# Substitutions in a minibinder against a pyridoxamine 5'-phosphate oxidase family protein

The site on this target, a pyridoxamine 5'-phosphate oxidase family protein from Actinomycetes, posed a problem of mixed chemistry. Aromatic rings lay among arginines, aspartates and exposed loop backbone, so a binder had to cover nonpolar surface while accommodating charges of both signs. All structures and binding outcomes described here came from computational prediction, and none was measured experimentally.

Target sequence: MEPIPEHPVLFGQPVPQGELLPWSWARERLDRARDFWIATTRPDGSPHTRPVWGVWLDGGFWFSTGSSAARNLAGNPEISVHPAAADEVVVVEGAASVDVSAEAVAAYNAKYSWTFEPDGDGVRDGDGTVGAAFLVRPRVVFGWDADLRAPTRWPFFVA

Starting binder, 64 residues: MSFEELGGRLDRQERAIVLHNRLLEKAKAAGMTDGEITDEDHAAAMEVVKAALRDPELAREILQ

Predicted structure:
């Protein structure tokens, strides 16, 4: 499903200025990026960020973590994900759920030349370590290009 | 803190991210790339990263 780009919203109203970036622009950057940052909420409400590897799939962003971010997501599934680059910006906001699929694991292994295998609700890597695995279903994606002329949002779920 | 102590506190993927990025930095500094890093370059670097995750001396060499 390909989202329709929209202008950013300010004070509850769209601001129809400048161009809009097509979803293909954001998708390409999500596909090409190797390093991402995730932001999760600790049990006390404070923010937590970690670098991850992950893959963009038709259902959203799939990643694995062995860090405390997994505990955070168990308590609060809301998450923000973005590639490490800051000159061409893509920020995914949505919710994470436990997800292990052969397709996600295969895509991850191909992208990173990695060795994950499904193991219950998570993944096992080459040293036998088991980590949590999540699919982030996007609610909305935001972005802008390096020229700063086309701030864009891509809603995936309409309230 | 030594590499081994730091590595024990980080997620294995986080350690792999650091090693992979350092290998690419070294390749660029050595003039081994002049443009985009190809998929083949990434795959070759990842074979070294996986070896370094099993070999503390190799990891230390990459990080120096």
């Amino acid at each position: 499903m390909e989202p329709i780009p929209e202008h950013p919203v300010l004070f509850g109203q769209p601001v129809p200025q400048g161009e809009l970036l097509p979803w293909s622009w954001a998708r390409e950057r999500l596909d090409r990026a190797r390093d991402f940052w995730i932001a999760t909420t600790r049990p006390d409400g404070s923010p937590h960020t970690r670098p991850v590897w992950g893959v963009w799939l038709d259902g959203g962003f799939w990643f694995s973590t062995g860090s405390s971010a997994a505990r955070n997501l168990a308590g609060n599934p809301e998450i923000s994900v973005h590639p490490a680059a800051a000159d061409e910006v893509v920020v995914v906001e949505g919710a994470a759920s436990v997800d292990v699929s052969a397709e996600a694991v295969a895509a991850y292994n191909a992208k990173y030349s990695w060795t994950f295998e499904p193991d219950g609700d998570g993944v096992r890597d080459g040293d036998g370590t088991v980590g949590a695995a999540f699919l982030v279903r996007p609610r909305v994606v935001f972005g802008w290009d390096a020229d700063l002329r086309a701030p864009t949002r891509w809603p995936f779920f309409v309230a | 803190m030594s590499f081994e102590e730091l590595g024990g506190r980080l997620d294995r993927q986080e350690r792999a991210i650091v090693l992979h990025n350092r290998l690419l930095e070294k390749a660029k500094a050595a003039g081994m790339t002049d443009g985009e890093i190809t998929d083949e370059d990434h795959a070759a670097a990842m074979e070294v990263v996986k070896a370094a995750l099993r070999d503390p001396e190799l990891a230390r060499e990459i990080l120096q």

The starting binder met the target mainly through its second and third helices. A script chose the substitutions, making each variant from the running best, initially the starting binder. Only a variant predicted to improve on the running best was carried forward.

## I17V and H42E

Once I17V and H42E were made, the binder was predicted to grip the target far more loosely than the running best. Binder Ile17 had rested against target Pro51, Val52 and Trp53, and binder His42 against target Arg34. The variant could not be placed reliably, so its new contacts were unknown. Valine might have covered less of the nonpolar patch, but either substitution could have been responsible.

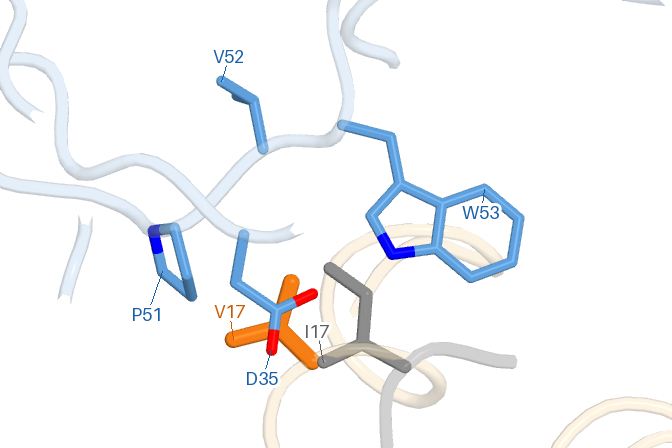
I17V with target Asp35, Pro51, Val52 and Trp53, showing the old side chain in gray, the new in orange and the target's residues in blue. The close-ups each come from a single predicted structure, whose polar contacts are dashed; the text counts only contacts that most of the models share.

## E14K and N21D

The predicted binding outcome for E14K and N21D, compared with the running best, was a loss. Binder Glu14 had formed a salt bridge with target Arg50, and binder Asn21 a hydrogen bond with target Asp35. Each replacement put like charges together. Repulsion probably outweighed a new salt bridge between binder Asp11 and target Arg50.

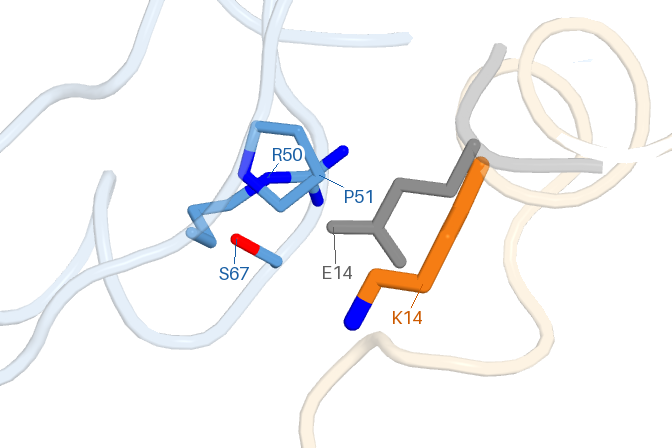
E14K with target Arg50, Pro51 and Ser67.

## R12T and K50R

According to the structural model, R12T and K50R left binding essentially unaffected. Binder position 12 gave up its salt bridges to target Asp125 and Asp127, and the threonine leaned on target Trp114 instead. Binder Arg50 matched the lysine it replaced, touching target Trp114 and hydrogen bonding to the backbone of target Ser113. The salt bridges therefore seemed dispensable in this combination.

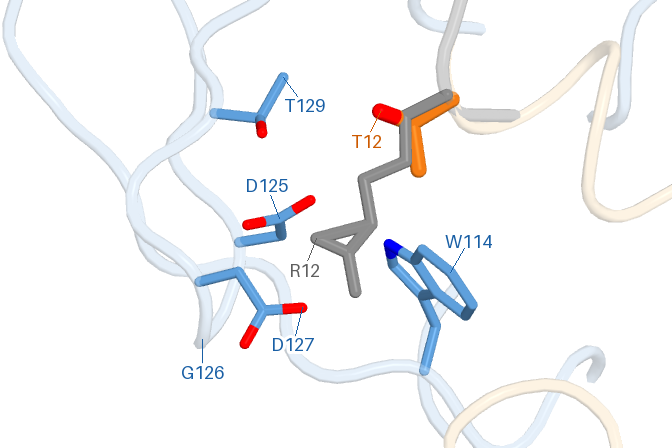
R12T with target Trp114, Asp125, Asp127 and Thr129.

## E14A and I17T

With E14A and I17T in place, the binder was expected to hold the target much more loosely than the running best. Binder Ala14 could only graze target Arg50. Binder Thr17 exchanged isoleucine's broad nonpolar contact for a hydrogen bond to target Trp53. The binder shifted, and its Asp11 left target Gly66. Two neighboring anchors had apparently been weakened at once.

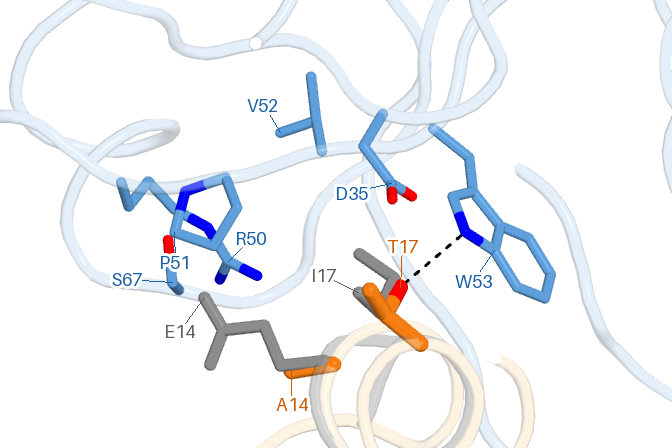
I17T and E14A with target Arg50, Pro51, Val52 and Trp53.

## Q13N and E14N

For Q13N and E14N, the computed binding outcome against the running best was a loss. Binder Gln13 had reached the backbone of target Ser64 and the ring of target Phe116, whereas the shorter asparagine hydrogen bonded to target Tyr108. Binder Asn14 kept a hydrogen bond to target Arg50, but without the charge pairing. Reduced reach and lost charge were both plausible costs.

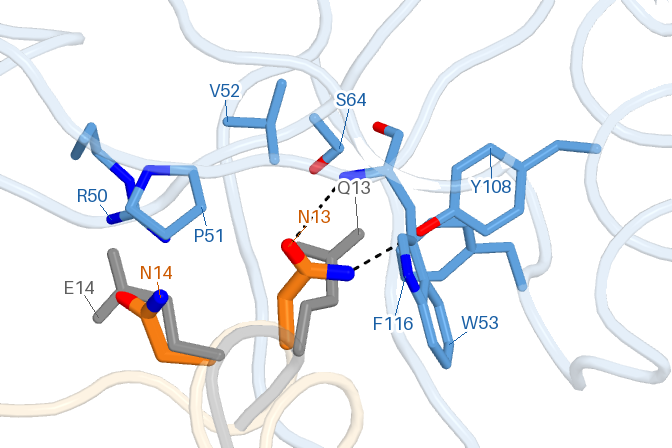
Q13N and E14N with target Arg50, Ser64, Tyr108 and Phe116.

## D11Q and N21L

In the structural model, D11Q and N21L sharply decreased binding. Binder Gln11 still hydrogen bonded to the backbone of target Gly66 and also reached that of target Val130. Binder Leu21 touched target Asp35 and Pro51, replacing a hydrogen bond with nonpolar bulk beside a carboxylate. The binder moved, bringing its Asp34 near target Asp87. Both pairings looked unfavorable, although neither substitution was tested alone.

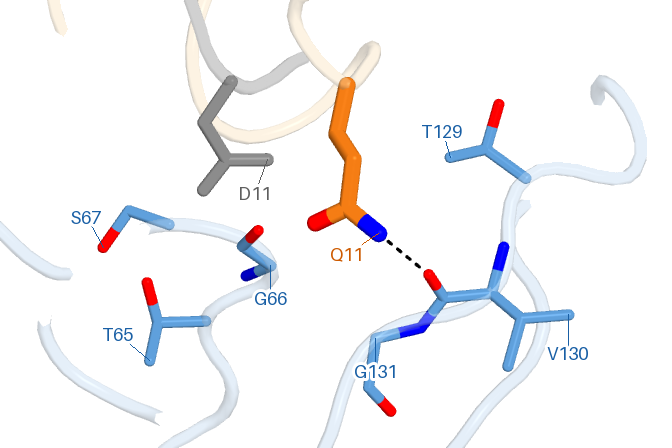
D11Q with target Thr65, Gly66, Ser67 and Val130.

## A16V and H42D

Once A16V and H42D were introduced, the predicted grip was far looser than that of the running best. Binder Ala16 had sat against target Trp53 and Trp114, where a branched side chain might have been crowded. An acid at binder position 42 might have been expected to suit target Arg34, yet for a second time such a variant gave no trustworthy bound arrangement. No contacts were available to explain why.

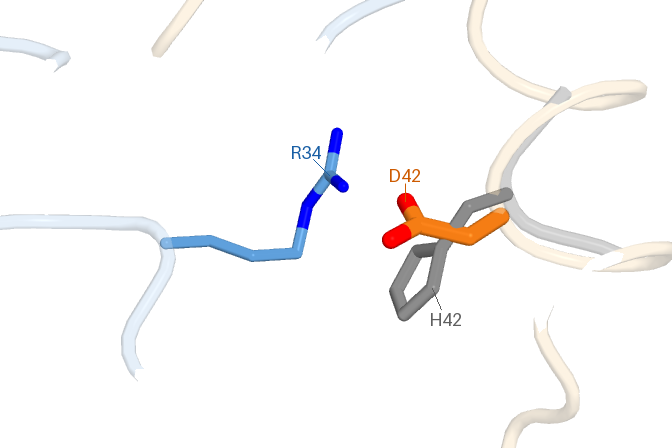
H42D with target Arg34, the variant laid onto the earlier design's pose.

## Q13L and H42R

Relative to the running best, the predicted binding outcome for Q13L and H42R was a large loss. The model did not settle on a bound position, so any explanation rested on chemistry. Leucine could not supply binder Gln13's hydrogen bond to the backbone of target Ser64, and binder Arg42 would have brought a positive charge toward target Arg34.

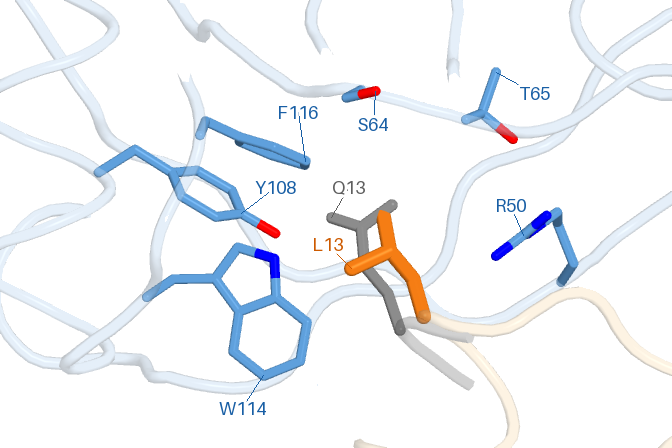
Q13L with target Ser64, Tyr108, Trp114 and Phe116.

## Q13H and H42Y

According to the model, Q13H and H42Y decreased binding. Binder His13 lay against target Trp114 and Phe116 but lacked glutamine's hydrogen bond to target Ser64. Binder Tyr42 preserved the contact with target Arg34, while binder Ala16 lost touch with target Trp114. The added aromatic contact seemingly did not make up for what was lost.

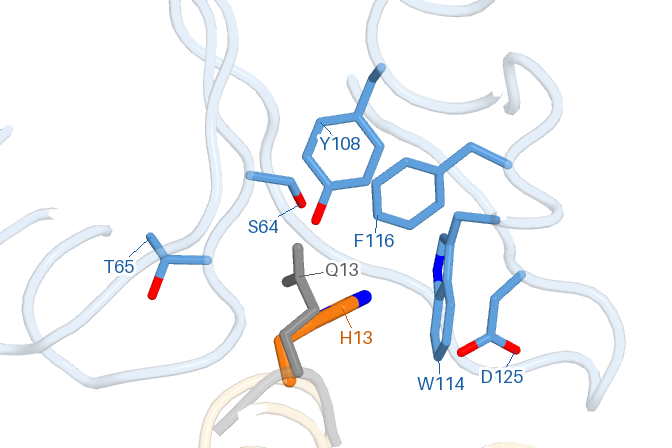
Q13H with target Ser64, Tyr108, Trp114 and Phe116.

## F3D and M46I

Once F3D and M46I were made, the binder was predicted to grip the target more tightly, and this variant became the running best. Binder Phe3 had made no lasting contact, whereas Asp3 formed a salt bridge with target Arg71. Binder Ile46 kept methionine's contacts with target Trp53, Ser113 and Trp114, though not Tyr112. Binder Gln13 also gained contact with target Trp114, and binder Glu14 with target Pro51. The gain could have come from the charge pair, a better fit at the tryptophans, or both.

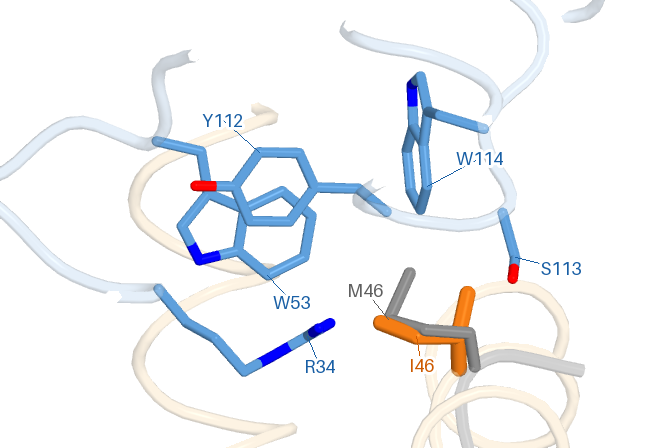
M46I with target Trp53, Tyr112, Ser113 and Trp114.

## R12K and H20Y

The computed binding outcome for R12K and H20Y, set against the running best, was a wash. Binder Lys12 retained the salt bridges to target Asp125 and Asp127 and added a hydrogen bond to target Thr129. Binder Tyr20 touched target Arg34, where the histidine had touched target Trp53. Binder Asp3 lost its salt bridge, so gains and losses may have cancelled.

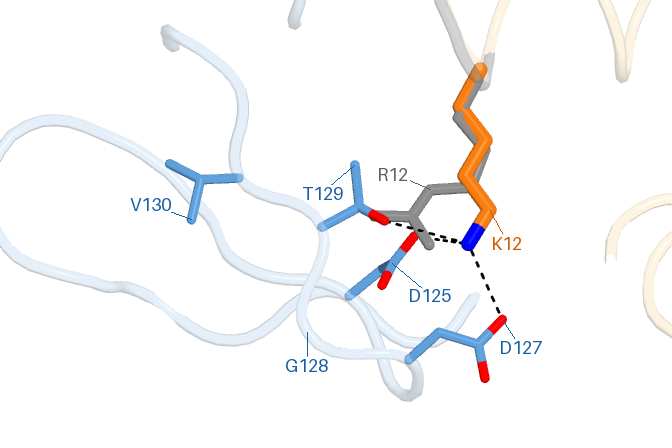
R12K with target Asp125, Asp127 and Thr129.

## E14K and K50R

By the model's prediction, E14K and K50R greatly decreased binding. Binder Lys14 hardly reached target Arg50, giving up glutamate's salt bridge and its contact with target Pro51. Binder Asp11 also left target Gly66, and binder Asp3 left target Arg71. Binder Arg50 again preserved the lysine's contacts and had been tolerated earlier, which made the charge reversal the likelier cause.

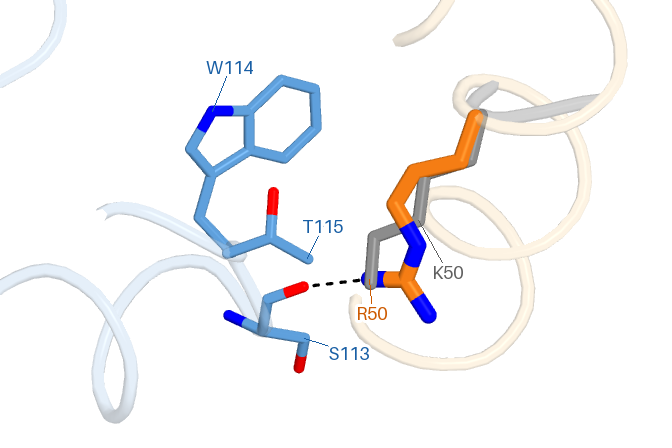
K50R with target Ser113, Trp114 and Thr115.

## L6E and A16Y

With L6E and A16Y made, the binder was expected to hold the target far more loosely than the running best. Binder Glu6 hydrogen bonded to the backbone of target Ser68, which leucine had only brushed. Binder Tyr16 kept alanine's contact with target Trp53, reached target Trp114 and hydrogen bonded to target Asp125. Despite these additions, binder Gln13 lost target Trp114 and Phe116, perhaps displaced by the large ring a helical turn away.

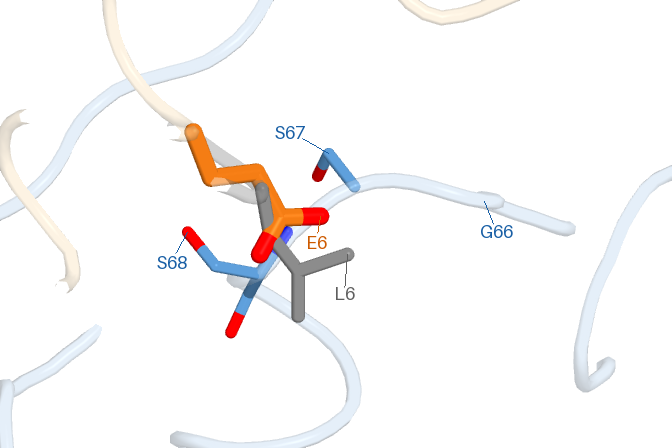
L6E with target Gly66, Ser67 and Ser68.

## D3Y and R12Y

Compared with the running best, D3Y and R12Y produced a predicted loss in binding. Binder Tyr3 gave up the salt bridge to target Arg71 and found no other partner. Binder Tyr12 traded its salt bridges for a hydrogen bond to target Asp127 and contacts with target Trp114, Asp125 and Thr129. Binder Gln13 lost target Trp114. Because the variant with threonine at position 12 had held level, lost charge there was probably not the whole explanation.

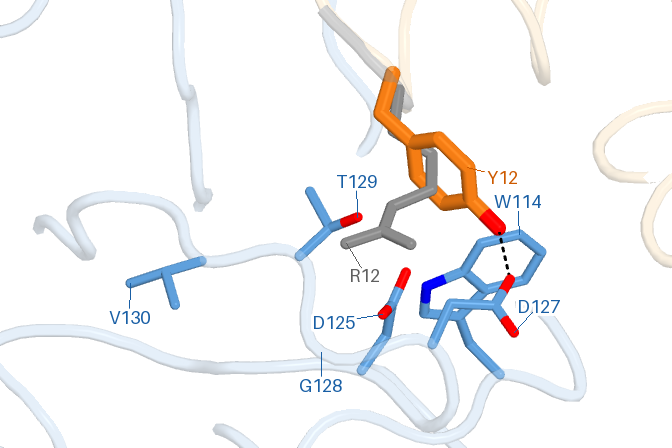
R12Y with target Trp114, Asp125, Asp127 and Thr129.

## I17V and K50M

According to the structural model, I17V and K50M strongly decreased binding. Binder Val17 touched only target Trp53, losing isoleucine's contacts with target Pro51 and Val52. Binder Met50 stayed against target Trp114 but had no donor to offer the backbone of target Ser113. Each substitution removed part of an existing interaction, and their shares of the loss could not be separated.

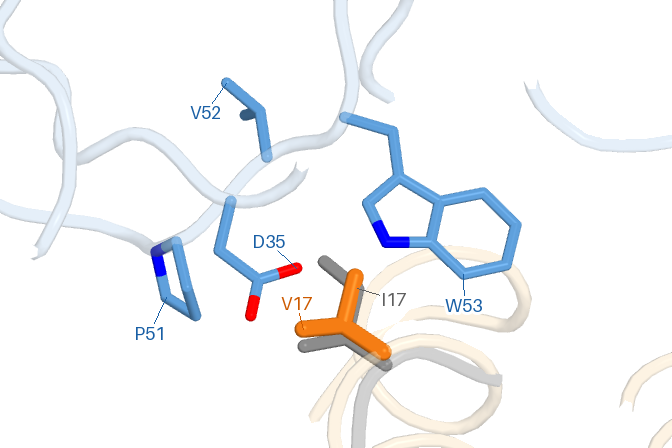
I17V with target Asp35, Pro51, Val52 and Trp53.

## E4D and E5S

Once E4D and E5S were made, the binder was predicted to grip about as tightly as the running best. Neither position, both in the binder's first helix, engaged the target consistently before or after. The salt bridges from binder Asp3 to target Arg71 and from binder Arg12 to target Asp127 disappeared, suggesting that neither was essential.

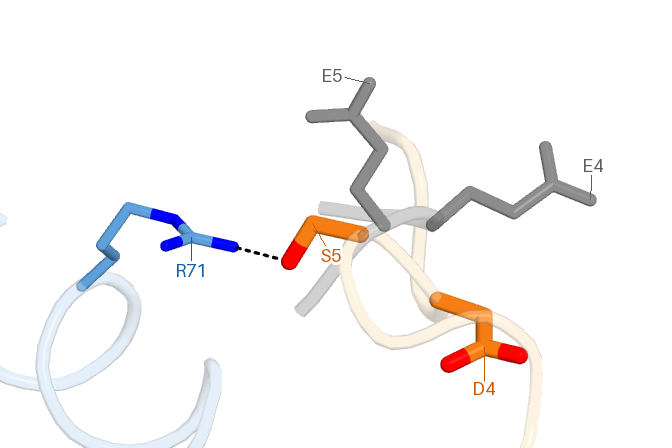
E4D and E5S with target Arg71.

## S2K and L53M

The modelled binding outcome for S2K and L53M, with the running best as reference, was a wash. Binder Ser2 had only skimmed target Arg71, and Lys2 made no stable contact. Binder Met53 lost leucine's contact with target Trp114, but binder Ala16 and Val49 gained contact with that ring and may have compensated. Binder Asp3 again lost its salt bridge without evident cost.

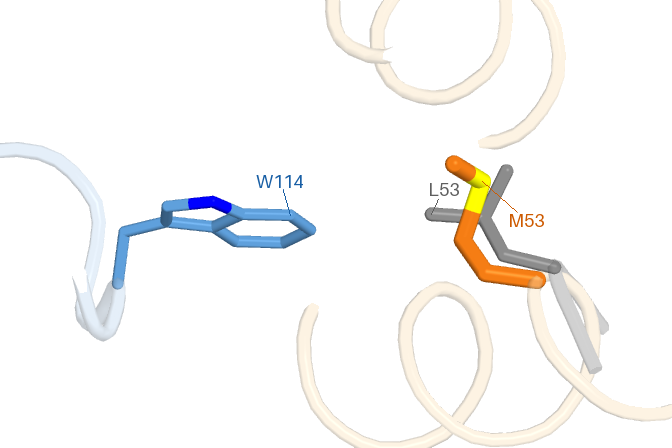
L53M with target Trp114.

## R12K and D41V

According to the model, R12K and D41V increased binding, and this variant became the running best. Binder Lys12 again bridged target Asp125 and Asp127 while adding a hydrogen bond to target Thr129. Binder position 41 made no persistent contact as aspartate or valine. R12K had given no gain alongside H20Y, so it could not be credited alone. Valine may have acted indirectly through the binder's third helix, but the contacts did not explain the difference.

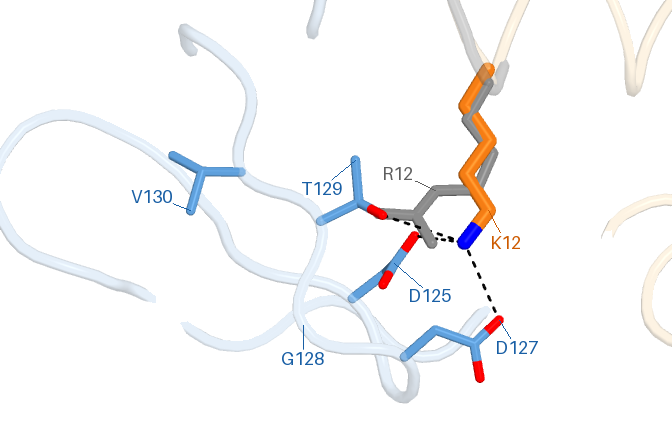
R12K with target Asp125, Asp127 and Thr129.

## I17A and H20Y

With I17A and H20Y in place, the predicted grip was far looser than that of the running best, and no dependable complex emerged. Binder His20 had been only marginally in touch with target Arg34 and Trp53, and tyrosine had been tolerated there before. The likelier cause was alanine's inability to cover target Pro51, Val52 and Trp53 as binder Ile17 had.

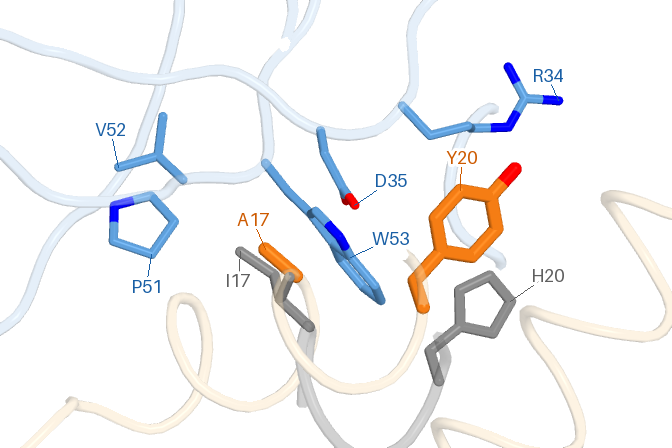
I17A and H20Y with target Arg34, Pro51, Val52 and Trp53.

## The resulting design

The best design overall carried F3D, M46I, R12K and D41V. It was predicted to bind far better than the starting binder, with a confidently modelled interface.

Final sequence: MSDEELGGRLDKQERAIVLHNRLLEKAKAAGMTDGEITDEVHAAAIEVVKAALRDPELAREILQ

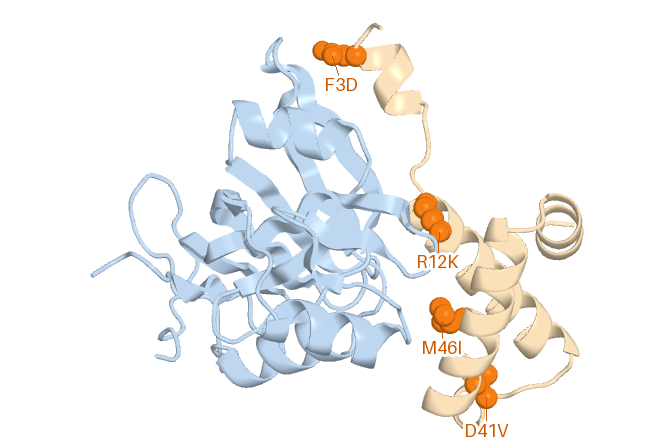
The whole final complex, with the target in pale blue, the binder in pale orange and the side chains that differ from the start as orange spheres.

## What the predictions favored

Because substitutions always came in pairs, the preferences at single positions remained inferences. The predictions favored a nonpolar core on target Pro51, Val52, Trp53 and Trp114. Binder Ile17 appeared central, since every variant with a smaller residue there fared far worse. Small Ala16 beside target Trp53 was favored over valine or tyrosine, and isoleucine or methionine at binder position 46 spanned both tryptophans.

Around that core, the predictions favored matched polar groups. These were binder Glu14 opposite target Arg50, neutral binder Asn21 beside target Asp35, and binder Asp11 at the loop around target Gly66. Binder Gln13, which in the final design hydrogen bonded to target Tyr108 and Trp114, was favored over asparagine, leucine or histidine. Binder position 50 suited lysine or arginine, long donors able to lie along target Trp114 and reach the backbone of target Ser113. Binder His42 was best retained beside target Arg34.

Binder Lys12 and Asp3 complemented target Asp125, Asp127 and Arg71, although those salt bridges seemed less critical, and binder positions 2, 4, 5, 20 and 53 tolerated the changes tried in at least one combination. The predictions argued against shrinking binder position 17, enlarging position 16, putting a charged residue at position 42, giving up the hydrogen bonds at positions 13, 21 and 50, or placing like charges next to target Arg50 and Asp35.